# Side-chain replacements in a minibinder against pyridoxamine 5'-phosphate oxidase

The target was pyridoxamine 5'-phosphate oxidase from Microbacteriaceae.

Target sequence: MRHPHQPQRNRREDHRAPRFDGRREQLSASTEDIEEWSPQGPVTELSAEHCWKLLNTTTLGRLGVSIDNQPEIFPVNYTADGASIIFRTAHGTKLRDLLINNTVVLEVDAQIENGAWSVTVKGAAAIIGPDAPPGSDADEFLPRWIPTEEFVYVRITPTEIRGRKFEHELRLIIHPA

Starting binder sequence: MSREEAEREFERMLEELRRAAARLRAAGGKDEDLEDDVMSTAVRVFIHLTENGMAEPEFYERTRAVLREVFRGQ

A model of the two together, with the target as the first chain:
């Protein structure tokens, strides 16, 4: 008598429970290996050290500001030096909002092979000037695709950095529908 | 620059900012050249504060108050 394989449910039994029979899934890489549903995969809080490393893997973020309880969000190209964020912005309404209220949040995220991550940096924005800070690689790494007449460099000094990683625990379960 | 000199320069620049703001208000708050004057002057004030280590919140709040007066509610 063979016990390791659900003896009675192998063929024509009802499907009231996930099938435990791994008859042909010697590897769990097949789509046929999806036996169990989870509505949501794990969410992991990331250390600050890991957040700074992730911020250095990309250059596009979303800067949040607020004027009179009215939130605004706009894209920025940034660089991170492990302790602060540097970006540059043209003169205009975005800069005006930052001068009026320097409390900001930067959000950065990316899709990865088995999920996504998101990092937020809350802090205070300060105008550095028209030139990149000395010893910074901001000039070298910040994109120059949109020439404008005037830019200023801005530093965000963090008061909080938080990151989360979202994993596809289901591997392909969430995607079958 | 000494701290005392930096503070005197700040007061001078803040007064310049107030005059630029007054011109913008007198024009009805919607003049691109006058807005640019206010913005450029404000940027110079904030850079001066940063470069001279003037971290006390009141310097920043006094400067922001001028900006709020001309740009809030627009």
């Amino acid at each position: 008598m063979r016990h390791p394989h659900q003896p009675q449910r192998n063929r024509r039994e009802d499907h009231r429970a996930p099938r435990f029979d791994g008859r042909r899934e010697q590897l769990s890489a097949s789509t046929e290996d999806i036996e169990e549903w989870s509505p949501q995969g794990p969410v992991t809080e990331l250390s600050a050290e890991h957040c700074w490393k992730l911020l250095n893997t990309t250059t596009l973020g979303r800067l949040g500001v607020s004027i009179d309880n009215q939130p605004e969000i706009f894209p920025v190209n940034y660089t991170a030096d492990g302790a602060s964020i540097i970006f540059r912005t043209a003169h205009g309404t975005k800069l005006r909002d930052l001068l009026i209220n320097n409390t900001v949040v930067l959000e950065v995220d990316a899709q990865i092979e088995n999920g996504a991550w998101s990092v937020t940096v809350k802090g205070a924005a300060a105008i550095i000037g028209p030139d990149a800070p000395p010893g910074s690689d901001a000039d070298e790494f910040l994109p120059r695709w949109i020439p404008t007449e005037e830019f200023v460099y801005v530093r965000i000094t963090p008061t909080e950095i938080r990151g989360r990683k979202f994993e596809h625990e289901l591997r392909l379960i969430i995607h079958p529908a | 620059m000494s701290r005392e000199e930096a503070e005197r320069e700040f007061e001078r620049m803040l007064e310049e900012l107030r005059r630029a703001a007054a011109r913008l208000r007198a024009a009805g708050g919607k003049d691109e050249d006058l807005e640019d004057d206010v913005m450029s002057t404000a940027v110079r004030v904030f850079i001066h504060l940063t470069e001279n280590g003037m971290a006390e919140p009141e310097f920043y709040e006094r400067t922001r108050a001028v900006l709020r007066e001309v740009f809030r509610g627009q």

All structures and binding effects described here were computed predictions, and none was measured.

1. The first design made the replacement E35Y in helix 2 of the binder, where the glutamate had no lasting contact with the target. The predicted effect was neutral, so the starting binder remained the parent sequence. The tyrosine packed against target R96, while binder R64 lost its hydrogen bond to the backbone of target L99 and its packing with target N102. The gain and losses may have cancelled.

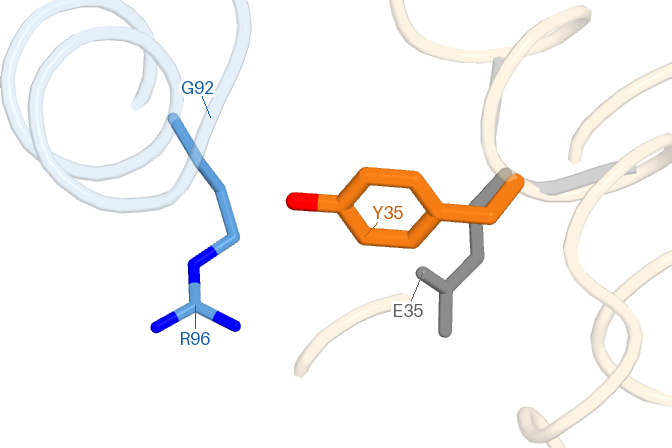
E35Y, with the old side chain in gray, the new one in orange and target G92 and R96 in blue. Only one of the repeated predictions is pictured each time, with dashes for its possible hydrogen bonds; the discussion ignores those that don't recur across predictions.

2. R72E reversed the charge of a helix 3 residue that formed a salt bridge with target D68. Predicted stability hardly changed, and the parent sequence was kept. The glutamate lay against target I67, near the like charge of D68. Binder M39 lost contact with target L99, and binder R68 lost its hydrogen bond to the backbone of target I100. The tolerance of a charge reversal suggested that the salt bridge contributed little.

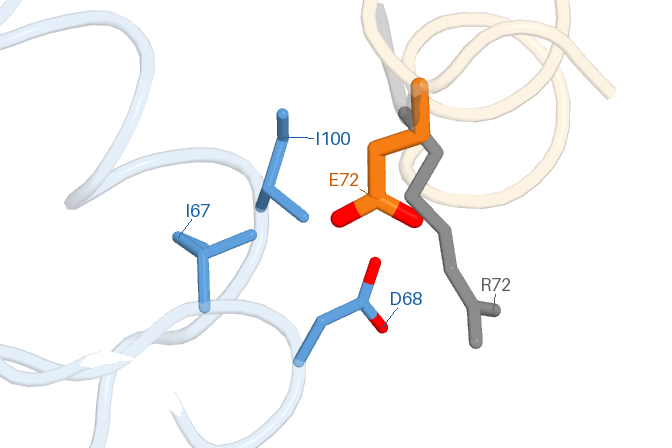
R72E with target I67, D68 and I100.

3. V43W replaced a helix 2 valine that only grazed target L95, L99, I127 and V152. It was predicted to destabilize the complex greatly and was dropped. The binder could not be placed reliably, so its new contacts were unknown. Probably the space among these nonpolar residues was too small for a bulky indole ring.

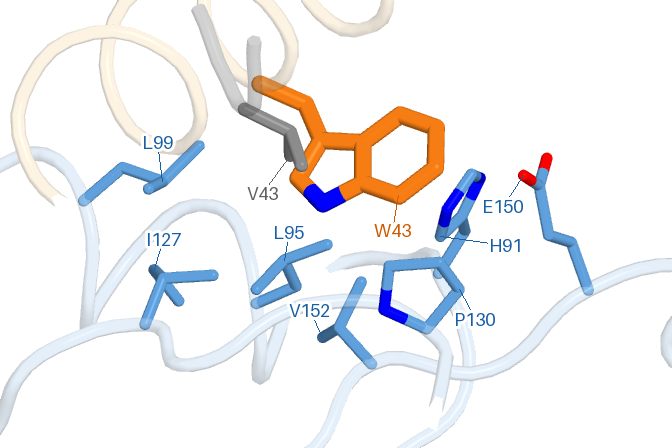
V43W and its target surroundings, including L95, L99, I127 and V152.

4. R72H exchanged the arginine paired with target D68 for a shorter, mostly uncharged ring. Modelled stability stayed level with that of the parent sequence, which was retained. The histidine packed against target I67 and I100, perhaps recovering what little the salt bridge had supplied.

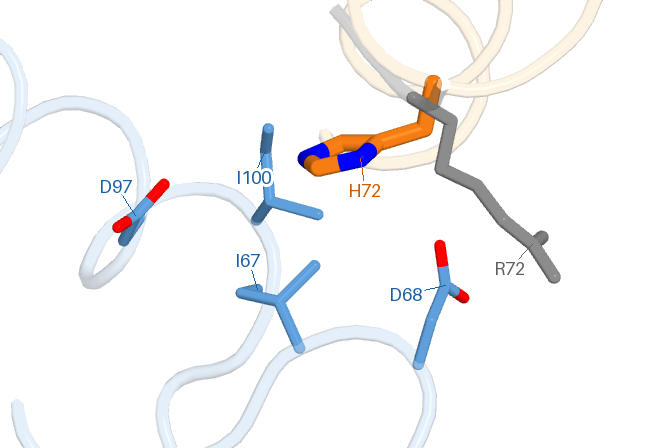
R72H with target I67, D68, D97 and I100.

5. In helix 3, R68P removed an arginine that rested against target I100 and hydrogen-bonded to its backbone. The predicted effect was negligible, and the replacement was not kept. Proline made no persistent target contact, though binder V43 gained packing with target L95. The arginine's contacts thus appeared dispensable, even when given up for a residue that usually strains a helix.

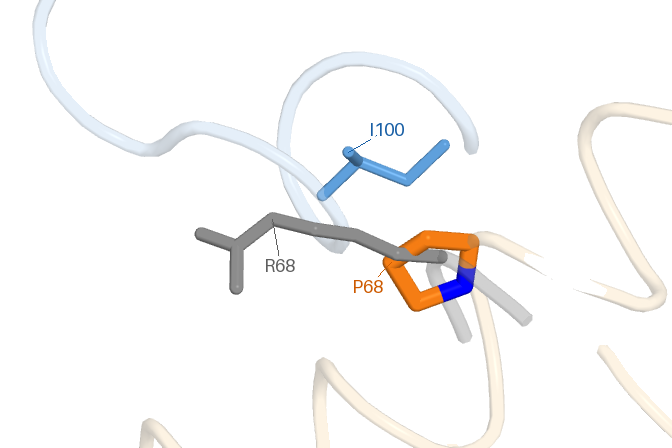
R68P with target I100.

6. E35R put a positive charge in place of the helix 2 glutamate that lacked a steady target partner. It was predicted neither to stabilize nor to destabilize the complex, and the parent sequence stood. The arginine came near the positive charge of target R96, and binder R68 lost its hydrogen bond to target I100. Water may have screened the repulsion between these flexible side chains.

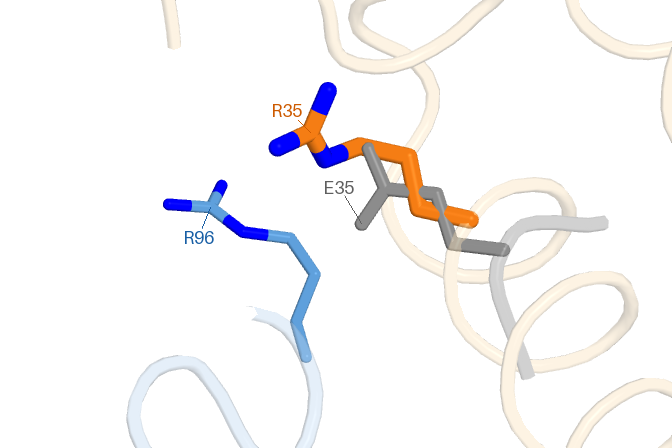
E35R with target R96.

7. R64N shortened a helix 3 residue that hydrogen-bonded to the backbone of target L99 and packed against target I100 and N102. The predicted effect was negative, so arginine stayed. No dependable bound arrangement emerged to explain the result, although asparagine may have been too short to serve the same role.

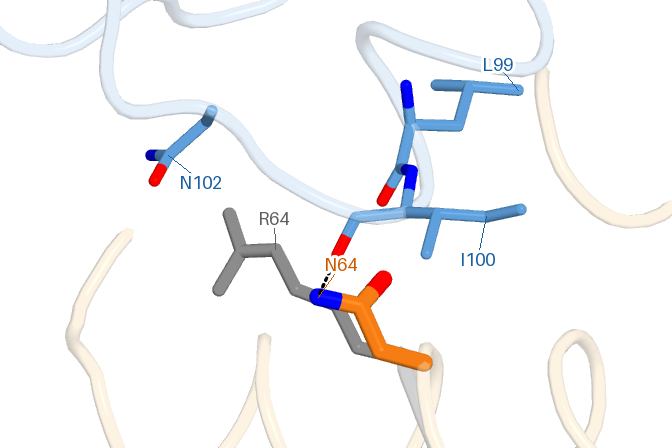
R64N with target L99, I100 and N102.

8. R72N put a small, neutral amide where arginine had bridged to target D68. The complex was predicted to be about as stable as before, leaving the parent sequence unchanged. Asparagine merely brushed target I67, D68 and I100, a further sign that the salt bridge had been worth little.

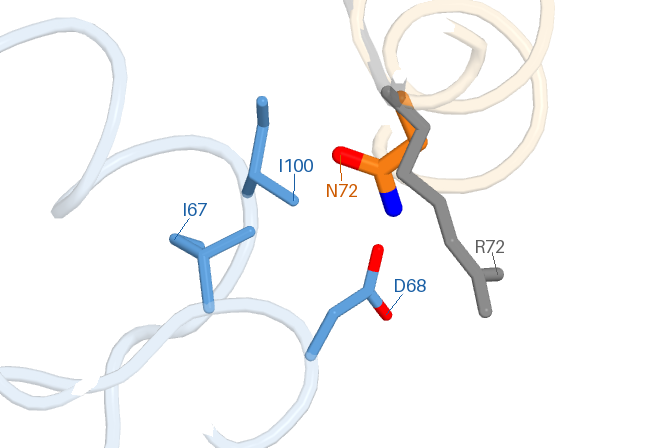
R72N with target I67, D68 and I100.

9. R72L traded the same salt-bridging arginine for a branched hydrocarbon. This was predicted to stabilize the complex greatly, and the design became the parent sequence. Leucine packed against target I67 and I100, and binder Q74 gained a hydrogen bond to target D68. Binder R64 lost its packing with target N102, and binder R68 its hydrogen bond to target I100. Histidine had reached the same two isoleucines without benefit, so the advantage probably lay in covering them with a fully nonpolar side chain, which is easier to withdraw from water.

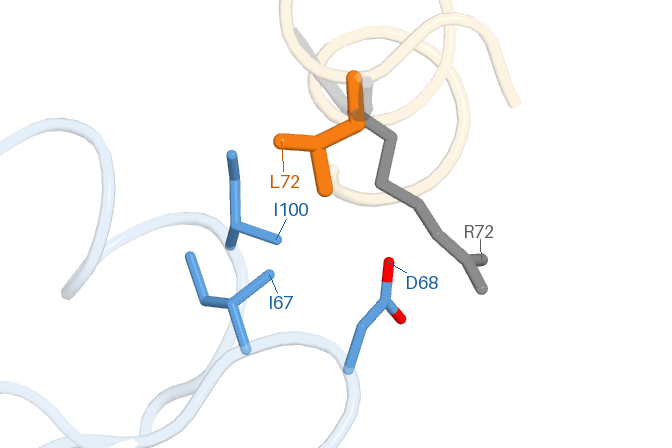
R72L with target I67, D68 and I100.

10. I47A trimmed a helix 2 isoleucine that lay against target I127 and G129. The predicted effect was positive, and I47A joined R72L in the parent sequence. Alanine made only glancing contact with target I127, I128 and G129, but binder V43 now packed against target V152. The smaller residue may have let the helix settle more comfortably against the target's strands.

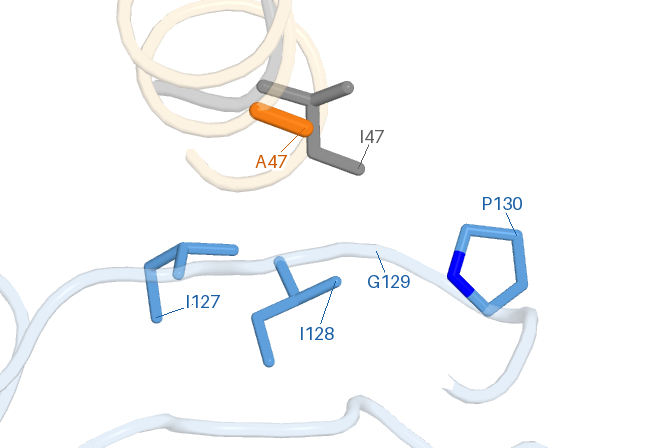
I47A with target I127, I128, G129 and P130.

11. R25E reversed a charge in helix 1, at a position with no regular target contact. Predicted stability was essentially unaltered, and the replacement was left out. Glutamate found no partner either, presumably because the position lay away from the interface.

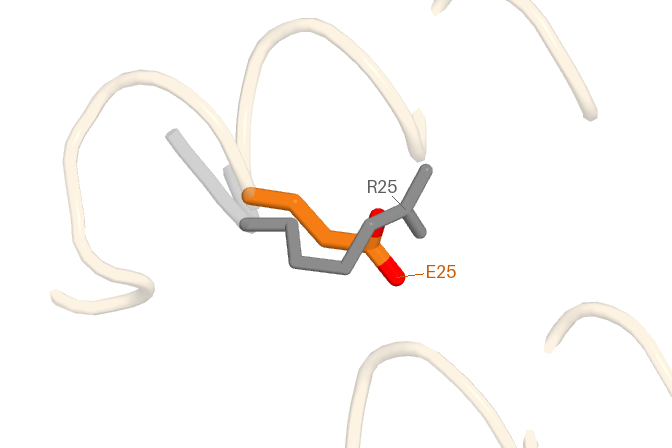
R25E, with no target residue near enough to be drawn.

12. R64N was next made in the parent sequence carrying I47A/R72L, where the arginine hydrogen-bonded to the backbone of target L99 and leaned on target I100. The predicted effect was strongly negative, and the design was set aside. Yet asparagine kept that packing and hydrogen-bonded to the backbones of both residues, while binder Y60 gained contact with target N102. Binder L72, however, lost its packing with target I67. The shorter side chain may have shifted helix 3 at the leucine's expense, though the contacts did not fully explain so large a penalty.

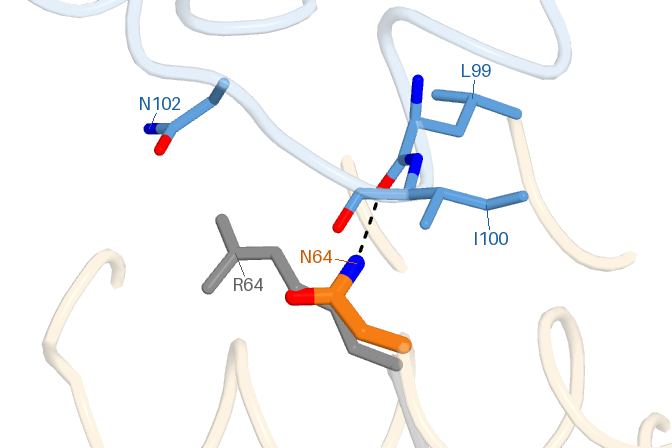
R64N beside target L99, I100 and N102.

13. L34D/Y60Q changed a leucine in helix 2 and a tyrosine in helix 3, neither in steady contact with the target. Together the replacements were predicted to stabilize the complex, and both entered the parent sequence. Neither new residue engaged the target, and binder R64 lost its hydrogen bond to target L99, so the contacts offered no clear explanation. More polar side chains may have suited the binder's surface, but neither replacement could be credited alone.

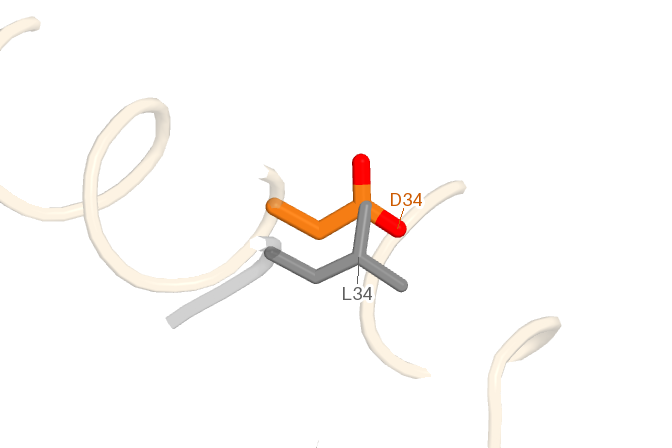
L34D, with no target residue close enough to be shown.

14. F71E introduced a carboxylate in helix 3, where a phenyl ring had packed against target R96 and I100. A large destabilization was predicted, and phenylalanine was retained. Glutamate made no lasting contact, even with the oppositely charged R96. Binder L72 also lost its packing with target I67 and I100, and binder Q74 its hydrogen bond to target D68. The ring therefore seemed to anchor the binder's whole C-terminal end.

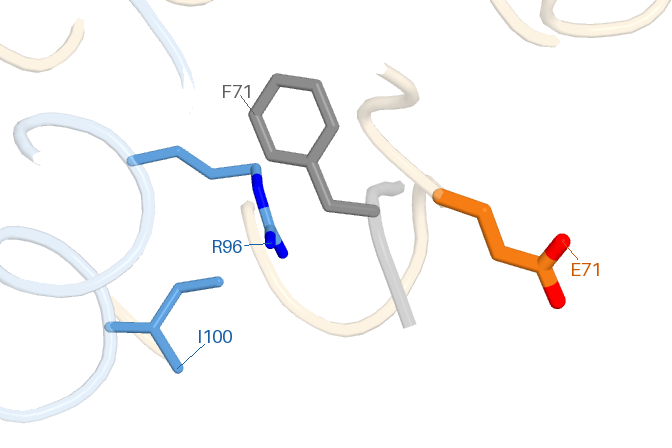
F71E with target R96 and I100.

15. R64Q replaced an arginine that, in the current parent sequence, packed against target I100 and N102 and hydrogen-bonded to the latter. The predicted effect was neutral, and arginine was carried forward. Glutamine stayed against I100 and hydrogen-bonded to its backbone. A positive charge was apparently unnecessary here. Glutamine's extra methylene may have supplied reach that asparagine lacked, although the two were tested in different parent sequences.

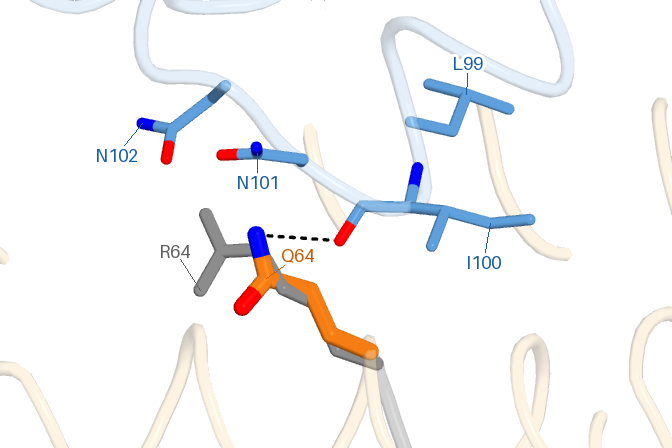
R64Q with target L99, I100, N101 and N102.

16. R64H/F71S altered two helix 3 residues, the arginine touching target I100 and N102 and the phenylalanine touching target R96 and I100. The pair was predicted to destabilize the complex severely and was discarded. Histidine still met I100, but serine had no steady partner. Packing was lost between binder T50 and target I127, binder L67 and target I100, and binder L72 and target I67, while binder V43 gained contact with target L99. Given the result for F71E, loss of the phenyl ring was a plausible cause, but this design could not separate the two replacements.

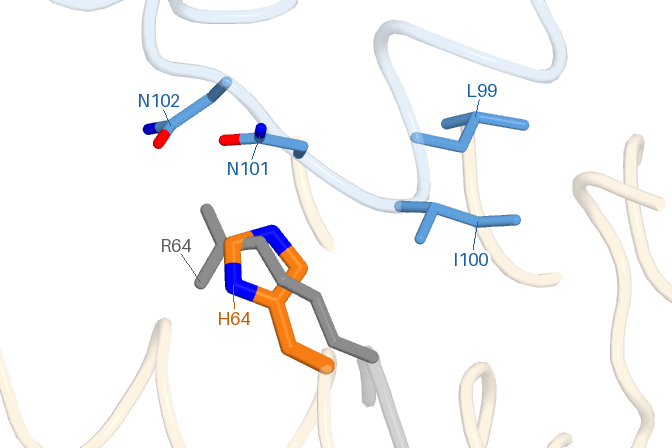
R64H with target L99, I100, N101 and N102.

The best design overall was design 13, which carried L34D/I47A/Y60Q/R72L. It was predicted to form a far more stable complex than the starting binder, and its interface was modelled with confidence.

Final binder sequence: MSREEAEREFERMLEELRRAAARLRAAGGKDEDDEDDVMSTAVRVFAHLTENGMAEPEFQERTRAVLREVFLGQ

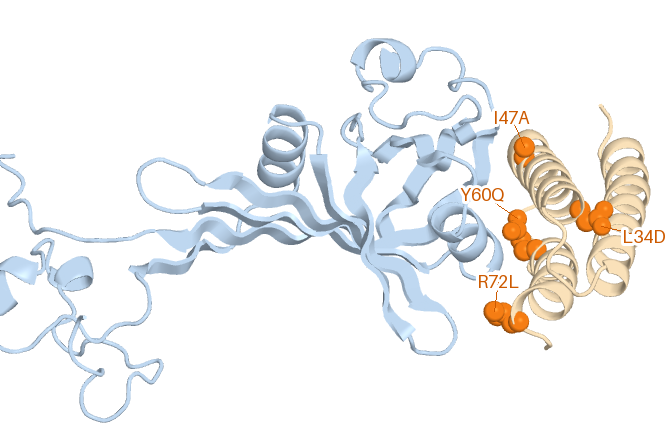
The whole final complex, with the target in pale blue, the binder in pale orange and the side chains that differ from the start as orange spheres.

The predictions favored a binder that covered the target's nonpolar surface with helices 2 and 3. On helix 3, this meant an aromatic ring at 71 against target R96 and I100, and leucine at 72 against target I67 and I100, where charged and polar residues offered no gain. Position 64 suited a long polar side chain, arginine or glutamine, beside target I100. On helix 2, the preference was for compact residues, with valine at 43 against target V152 and alanine at 47 near target I127.

Other positions supported the modelled interface but were never varied. Binder M39, F46 and L67 surrounded target L99, binder T50 hydrogen-bonded to the backbone of target I127, and binder Q74 to target D68. The polar pair D34 and Q60 was favored on the binder despite making no steady contact, while positions 25, 35 and 68 tolerated the replacements tried.

The predictions argued against a bulky ring at binder position 43, asparagine at 64 and the loss of phenylalanine at 71. Overall, they favored well-fitted nonpolar packing over simply keeping salt bridges or adding hydrogen bonds.